Mutating an antibody against a Bacteroides acyl carrier protein

The starting design was an antibody Fv that sat across a helical face and a neighboring loop of an acyl carrier protein from Bacteroides. Every structure and effect on binding described here came from computation, not from an experiment.

Target: MDIKCEIISVIARTLNVEESVITMEMAAGDIEQWDSMGNVAILTTIENELNVDFPVEDLFELNTVGSIVNKVIELKNV

Starting design: VH: QITLKESGPTLVKPTQTLTLTCTFSGFSLSTSYAMVSWIRQPPGKALEWLALILGNGKKLNNPSLKSRLTVTKDTSKNQVVLTMTNMDPVDTATYYCARYEGGQGFAYWGQGTLVTVSS VL: DIQMTQSPSSLSTSVGDRVTITCRASQGIYKFLAWYQQKPGKAPKLLIYEASKLLSGVASRFSGSGSGTDFTFTISSLQPEDVATYFCQQSLGLPFTFGQGTKLEIK

Here is the predicted structure of the unmutated complex.
């Protein structure tokens, strides 16, 4: 499963929505459960499941599906 | 019942390091989503968020204070400690610790402690 | 940083009046906005979260609305115990930032 699919799966499970409603352009706030703490929950779940460590600043700045995917790809390629 | 309380010195001289302790009960910082923040309020001015620490040990400082801030936790004592270096009279404020309630905001606050910085 | 600007900075009105306070964010914050009440010498008290949701135990005369950049806080019928400073807070981005406050007084 590619990184994009894995991240969409985490977001869907964390926010309790169908994967099909999630687009790369979506951001925190576009889904009601996706508030600041929902975003922290998503990002920390990604850290655990995909074995990455986000810089602490990113826990509050990575707030779109696309930005999260790109950051995980970046962290995995190092 | 969730409670928080700030403790530490109330008078600090310029250039000294301030150390404040937040002691809390009714919850634990052993979970990855629990968040405690330090927030200050200069007399008559807006609140300023200073730093946070999560249950998993992640921490973040407000960039406007650069590297003056260190936040640590002692989960066994239910404590969070703020250290702020090179204090200046402009840092005179009431310092609060507060717990962020997920989906809501800062629902639980300590009573605050006034720290005066003067020679 | 996301700046939060409140209007008015102070307000004096009568018991029973409708009070309206506005908060503007420097960029879109969706509905990630909270409203607080602070009385002198006391810690802030959270009243409203997600722009419009009342915290449990908060009186129904308090309400909030808005999304994006423009938000409104309303007291439908001012009571004497509502004398306080009110301020908004955004929770979308870092650092968390607060409005400068609106001091509410009774004539």
């Amino acid at each position: 499963m590619d990184i994009k699919c894995e991240i969409i799966s985490v977001i869907a499970r964390t926010l309790n929505v169908e994967e099909s409603v999630i687009t790369m352009e979506m951001a925190a706030g576009d889904i009601e459960q996706w508030d600041s703490m929902g975003n922290v929950a998503i990002l920390t779940t990604i850290e655990n499941e995909l074995n990455v460590d986000f810089p602490v600043e990113d826990l509050f700045e990575l707030n779109t599906v696309g930005s999260i995917v790109n950051k995980v790809i970046e962290l995995k390629n190092v | 019942q969730i409670t928080l309380k700030e403790s530490g010195p109330t008078l600090v001289k310029p250039t000294q390091t301030l150390t404040l302790t937040c002691t809390f009960s009714g919850f634990s910082l052993s979970t990855s989503y629990a968040m405690v923040s330090w927030i200050r309020q200069p007399p008559g001015k807006a609140l300023e968020w200073l730093a946070l620490i999560l249950g998993n040990g992640k921490k973040l400082n407000n960039p406007s204070l650069k590297s003056r801030l260190t936040v640590t936790k002692d989960t066994s004592k239910n404590q969070v400690v703020l250290t702020m270096t090179n204090m200046d009279p402009v840092d005179t404020a009431t310092y609060y610790c507060a717990r962020y309630e997920g989906g809501q905001g800062f629902a639980y606050w300590g009573q605050g402690t006034l720290v005066t910085v003067s020679s | 940083d996301i700046q939060m600007t409140q209007s008015p900075s102070s307000l004096s009105t009568s018991v029973g009046d409708r009070v309206t306070i506005t908060c503007r964010a420097s960029q879109g914050i969706y509905k990630f906005l909270a409203w607080y009440q602070q009385k002198p010498g006391k810690a802030p008290k959270l009243l409203i979260y997600e722009a419009s949701k009342l915290l449990s135990g908060v009186a129904s005369r308090f309400s909030g609305s808005g999304s994006g950049t423009d938000f409104t806080f309303t007291i439908s019928s001012l009571q004497p115990e509502d004398v306080a400073t009110y301020f908004c807070q955004q929770s979308l981005g870092l650092p968390f930032t607060f409005g400068q406050g609106t001091k509410l007084e009774i004539k």

Binder residues carry H: or L: for the heavy or light chain and are numbered sequentially along each. Target residues have no prefix.

The heavy chain covered a hydrophobic patch including Met37, Val56, Leu59 and Phe60, with H:Lys58 forming a salt bridge to Glu47. The light chain shared Phe60 and faced the acidic loop, where L:Phe32 rested against Ala28 and Asp35. Each candidate was made from the best design so far, the parent, and compared with it.

The first candidate combined L:Tyr30 to Leu, L:Phe32 to Ile and L:Leu94 to Tyr, and scoring suggested poorer binding. The original residues had met Ala28, Asp35 and Phe60. The variant could not be placed reliably, so its contacts offered no explanation.

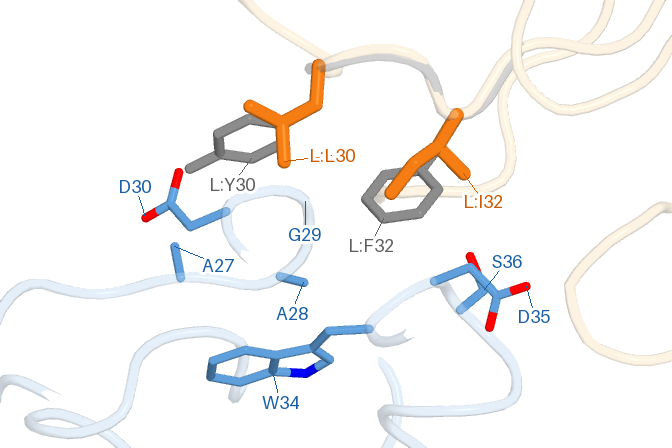
L:Phe32 to Ile and L:Tyr30 to Leu, overlaid on the earlier pose near Ala28 and Asp35, with old side chains gray, new ones orange and target residues blue. Throughout, dashed lines are the polar contacts of just the one model drawn; the description keeps to bonds found in a majority of the models.

Together, H:Lys59 to Trp, H:Gly102 to Asp and L:Phe32 to Arg yielded a binder predicted to grip more firmly. The pose shifted, and the arginine formed salt bridges with Glu32 and Asp35 and a hydrogen bond to the Glu32 backbone. The tryptophan settled against Val56, which lysine had only grazed, while H:Asp102 hardly met the target. Positive charge plausibly suited the acidic loop, though this candidate could not divide the credit. It became the parent.

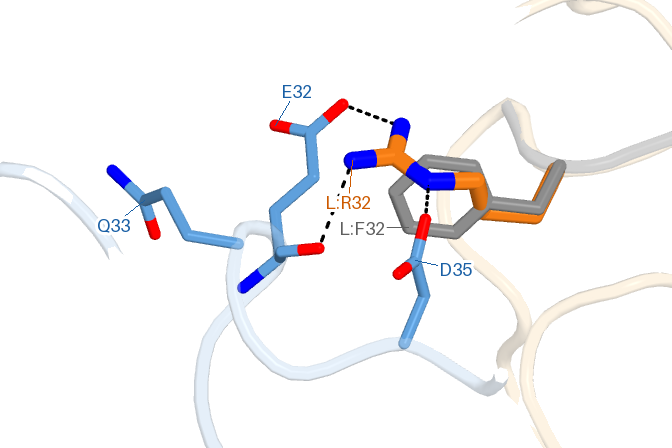
L:Phe32 to Arg beside Glu32 and Asp35, overlaid on the new pose.

The L:Phe96 to Trp variant showed essentially unchanged binding in the model. The larger ring kept its contact with Ser36, added a hydrogen bond to it and reached Met37. However, L:Ser91 lost a backbone bond to Ser36, perhaps canceling the gain. The parent stayed.

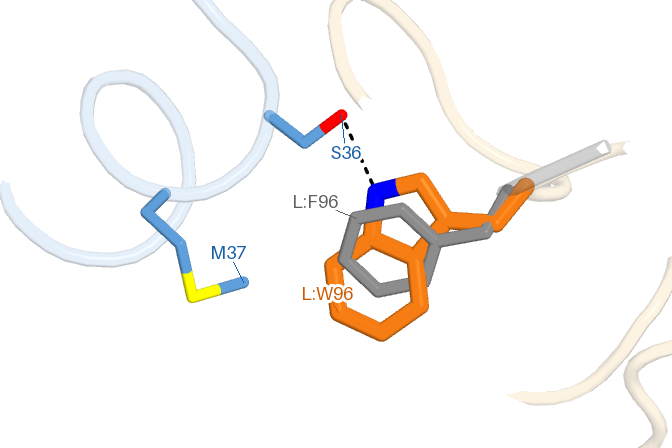
L:Phe96 to Trp beside Ser36 and Met37.

Given H:Asp102 to Lys, predicted binding dropped. Neither side chain made much contact, so the cost may have been indirect: L:Arg32 lost its bridge to Glu32, and H:Trp59 left Val56.

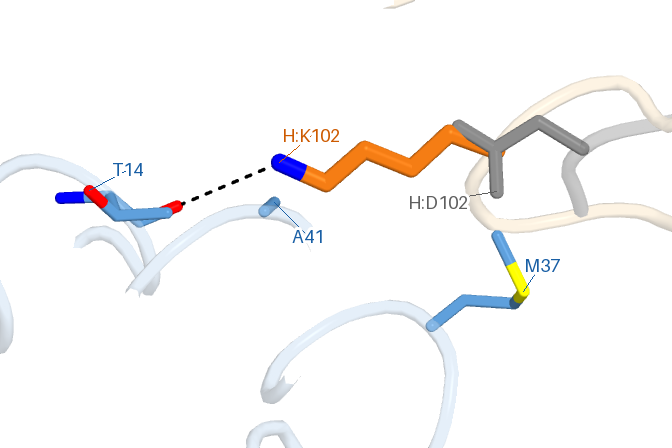
H:Asp102 to Lys near Thr14, Met37 and Ala41.

A candidate with H:Trp59 to Thr, H:Leu60 to Ile and L:Arg32 to Phe was computed to be probably indistinguishable from the parent. The pose shifted and arginine's salt bridges vanished, but L:Lys53 picked up Glu32, and isoleucine took over Val56 from the lost tryptophan. These exchanges may have balanced out, and the candidate was not kept.

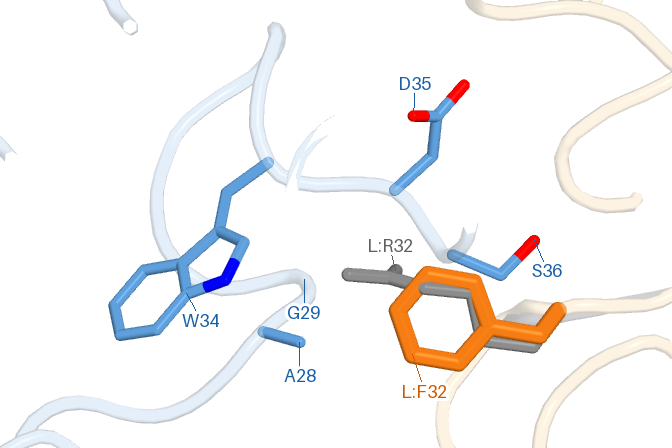
L:Arg32 to Phe near Ala28, Trp34 and Asp35, overlaid on the new pose.

With L:Arg32 to Leu, modeled binding weakened. Leucine still touched Asp35 but could supply neither salt bridges nor the hydrogen bond, suggesting that bulk alone was insufficient here.

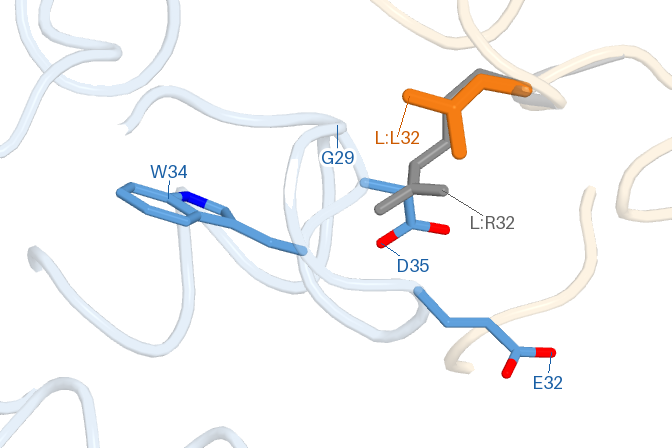
L:Arg32 to Leu near Glu32 and Asp35, overlaid on the new pose.

Scoring H:Tyr100 to Trp, L:Tyr30 to Leu and L:Arg32 to Lys together suggested poorer binding. Tryptophan stayed on Met37, but leucine gave up tyrosine's hydrogen bonds to the Gly29 and Asp30 backbone, and lysine kept only the Asp35 salt bridge. Either loss could have mattered.

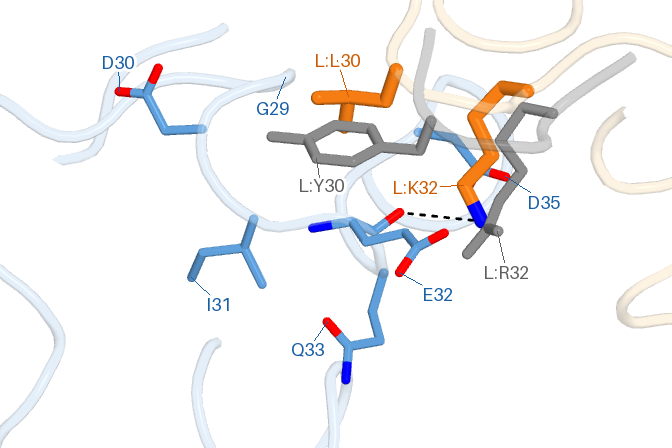
L:Arg32 to Lys and L:Tyr30 to Leu beside Gly29, Glu32 and Asp35.

Combining H:Lys58 to Ile, H:Tyr100 to Val and L:Gly93 to Ser yielded a binder expected to grip far less firmly. No dependable pose emerged. In the parent, the lysine had bridged Glu47 and Asp53, the tyrosine had covered Met37, and the glycine backbone had bonded to Ser36, leaving several possible causes.

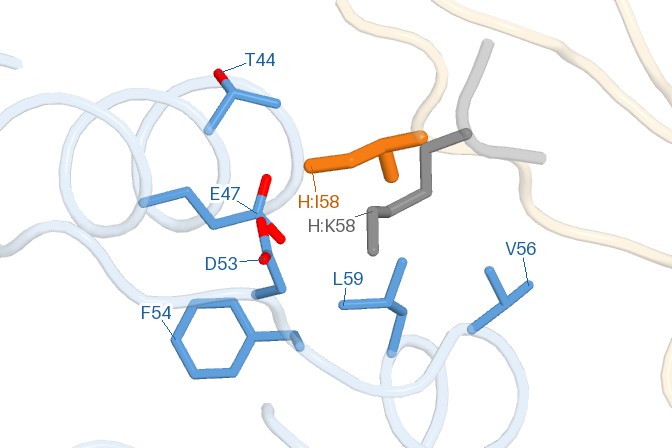
H:Lys58 to Ile near Glu47, Asp53 and Phe54.

The H:Trp59 to Thr variant showed reduced predicted binding. Threonine scarcely reached Val56, and L:Tyr30 also slipped off Ile31 and Glu32. The large ring seemed useful for reaching the hydrophobic patch.

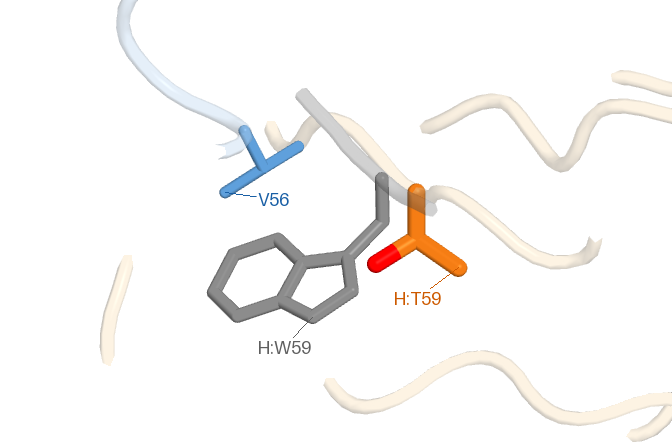
H:Trp59 to Thr beside Val56.

Given H:Leu60 to Ile alone, computed binding rose. Both isomers lay against Leu59 and Phe60, but the neighbors changed: H:Met35 gained Val40, H:Lys58 gained Val56, and H:Asn56 hydrogen-bonded to Glu47, while H:Trp49 left Phe60. Branching closer to the backbone may have seated this region better. The mutation was carried forward.

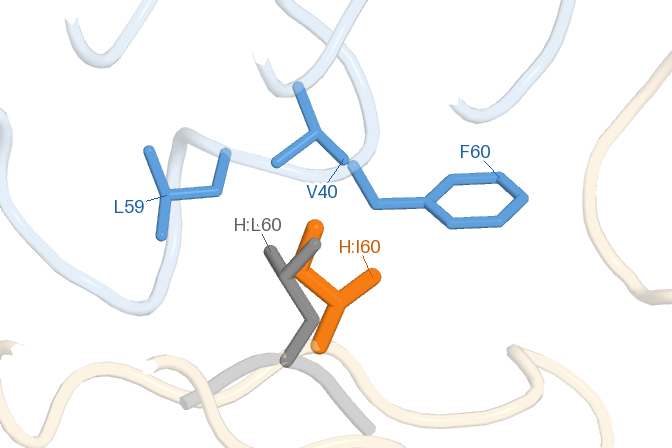
H:Leu60 to Ile with Val40, Leu59 and Phe60.

The combination of H:Leu54 to Ile, H:Tyr100 to Arg and L:Leu94 to Asn was flagged by the model as probably far looser than the parent. The old side chains had touched Val40, Met37 and Phe60, respectively. Putting charged or polar groups against that greasy surface may have been costly, but there was no trustworthy pose to check.

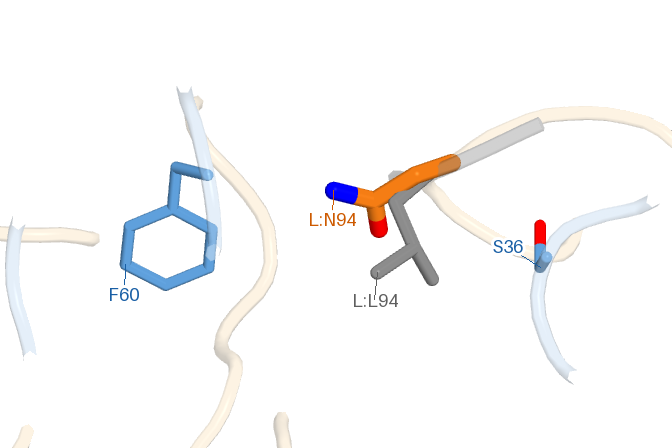
L:Leu94 to Asn near Ser36 and Phe60.

With L:Gly93 to Leu, predicted binding improved greatly. Glycine had offered a backbone hydrogen bond to Ser36, whereas leucine reached Ala28. Covering that small nonpolar residue apparently outweighed losing this bond and others from L:Ser91 and L:Leu92 to Ser36, although the contacts hardly explained so large a gain. This became the parent.

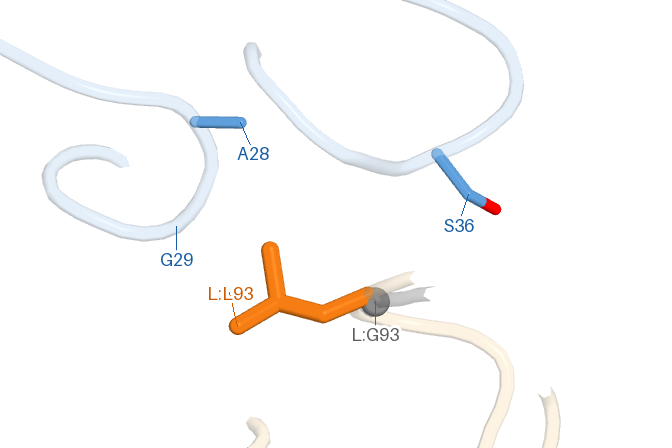
L:Gly93 to Leu beside Ala28, Gly29 and Ser36.

Scoring L:Leu93 to Phe suggested much poorer binding. The ring kept Ala28 and added Gly29, but L:Leu92 lost Gly29 and L:Phe96 lost Ser36. A rigid aromatic may have crowded its neighbors where leucine fitted.

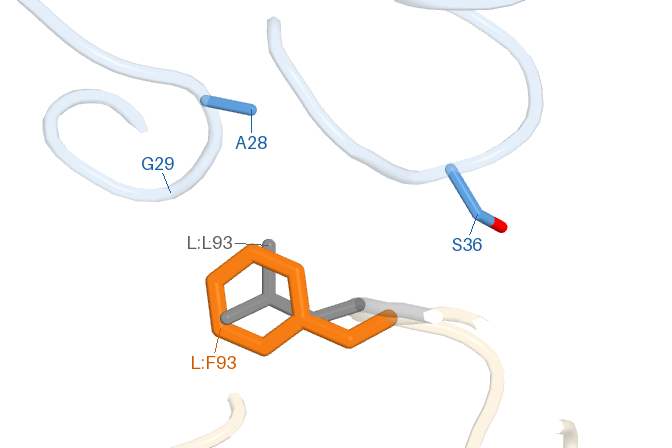
L:Leu93 to Phe beside Ala28, Gly29 and Ser36.

H:Lys58 to Tyr yielded a binder predicted to hold the target less firmly. Tyrosine lay along the helix and hydrogen-bonded to Glu47 and the backbone of Leu43 and Thr44. Those contacts apparently could not replace lysine's salt bridges to Glu47 and Asp53 and its bond to the Phe54 backbone.

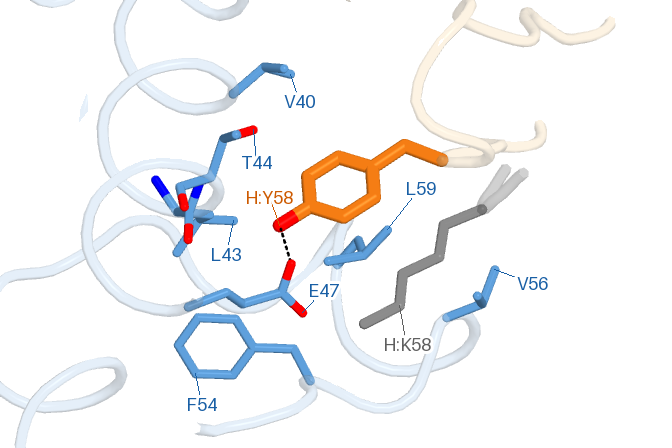
H:Lys58 to Tyr among Leu43, Thr44, Glu47 and Phe54.

The L:Tyr30 to Val variant showed sharply reduced binding in the model. Tyrosine had bonded to the Gly29 backbone and leaned on Ile31 and Glu32, while valine touched only Gly29. L:Arg32 also lost its Glu32 bridge and L:Leu93 left Ala28, suggesting that tyrosine helped hold its neighbors against the loop.

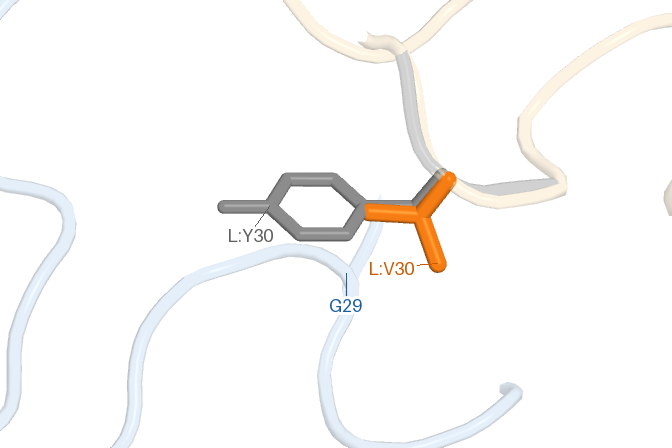
L:Tyr30 to Val beside Gly29, overlaid on the new pose.

Given L:Leu94 to Ile, expected binding stayed about level. Both residues contacted Ser36 and Phe60. A backbone hydrogen bond to Ser36 appeared here as one from L:Ser91 disappeared, seemingly an even trade. The parent kept leucine.

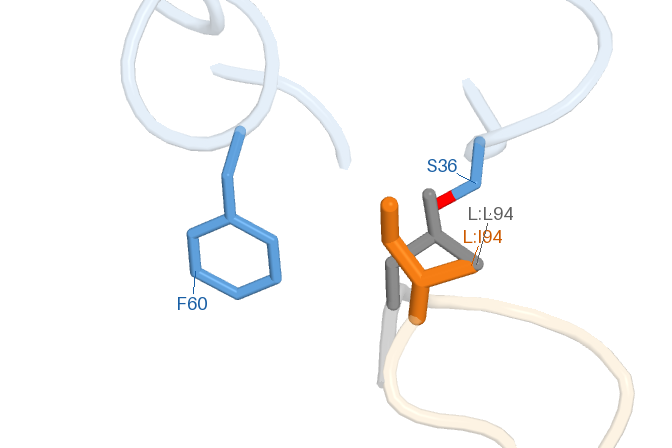
L:Leu94 to Ile beside Ser36 and Phe60.

A candidate carrying L:Arg32 to Tyr, L:Ser91 to Tyr and L:Leu93 to Gln was computed to be probably much looser than the parent. In a shifted pose, L:Tyr32 bonded to the loop backbone but lacked the salt bridges, L:Tyr91 only brushed Ser36, and glutamine found no lasting contact to replace Ala28. No single mutation could be blamed.

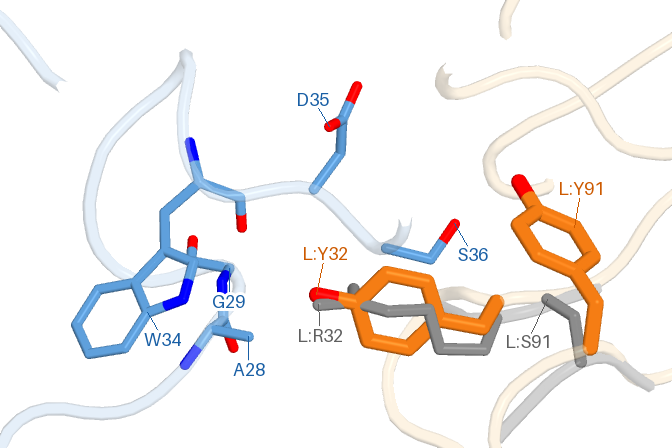
L:Arg32 to Tyr and L:Ser91 to Tyr near Ala28, Asp35 and Ser36, overlaid on the new pose.

With L:Arg32 to Phe alone, predicted binding weakened greatly. The ring touched Gly29 and Asp35 without pairing with either acid, and L:Tyr30 lost its bond to Gly29. The same mutation had been part of a neutral trio on an earlier parent, where the other changes may have masked its cost.

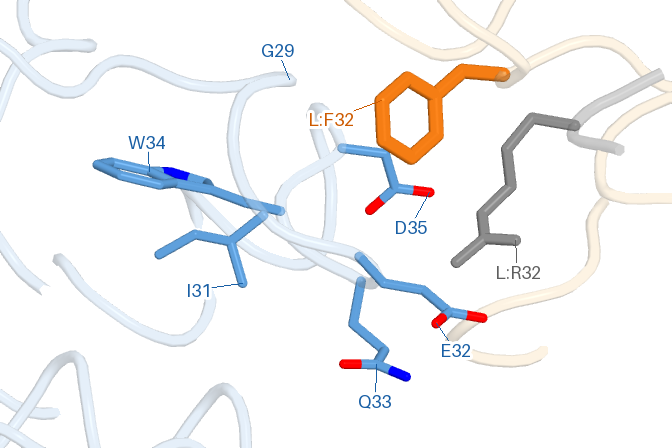
L:Arg32 to Phe beside Gly29, Glu32 and Asp35.

The best design therefore carried H:Lys59 to Trp, H:Leu60 to Ile, H:Gly102 to Asp, L:Phe32 to Arg and L:Gly93 to Leu. It was predicted to bind far better than the start, with a confidently modeled interface.

Final design: VH: QITLKESGPTLVKPTQTLTLTCTFSGFSLSTSYAMVSWIRQPPGKALEWLALILGNGKWINNPSLKSRLTVTKDTSKNQVVLTMTNMDPVDTATYYCARYEDGQGFAYWGQGTLVTVSS VL: DIQMTQSPSSLSTSVGDRVTITCRASQGIYKRLAWYQQKPGKAPKLLIYEASKLLSGVASRFSGSGSGTDFTFTISSLQPEDVATYFCQQSLLLPFTFGQGTKLEIK

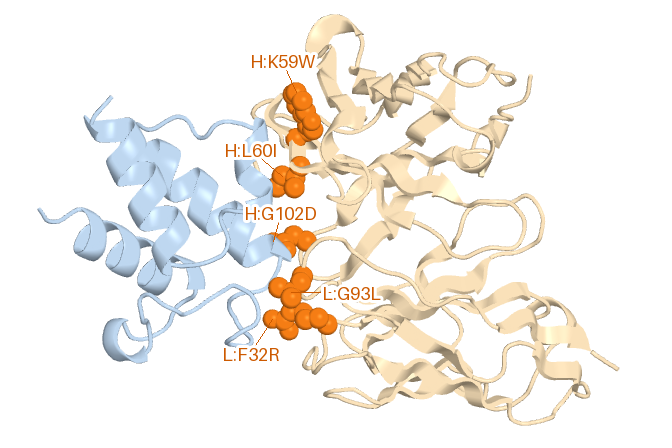
The final complex, with the target pale blue, the binder pale orange and side chains that differ from the start as orange spheres.

Against this target, the predictions favored positive charge placed directly beside acids: L:Arg32 at Glu32 and Asp35, and H:Lys58 at Glu47 and Asp53. Along the loop, they favored a hydrogen-bonding aromatic, L:Tyr30, and a medium aliphatic side chain, L:Leu93, over Ala28. The helical face suited hydrophobic cover, with H:Trp59 on Val56, H:Ile60 on Leu59 and Phe60, and either leucine or isoleucine at L:94. H:Tyr100 covered Met37, but was never changed alone.

The predictions argued against uncharged replacements for L:Arg32 or H:Lys58, even ones that made new contacts. They also disfavored small side chains at L:30 or H:59, phenylalanine at L:93, and lysine at H:102, where it found no acidic partner.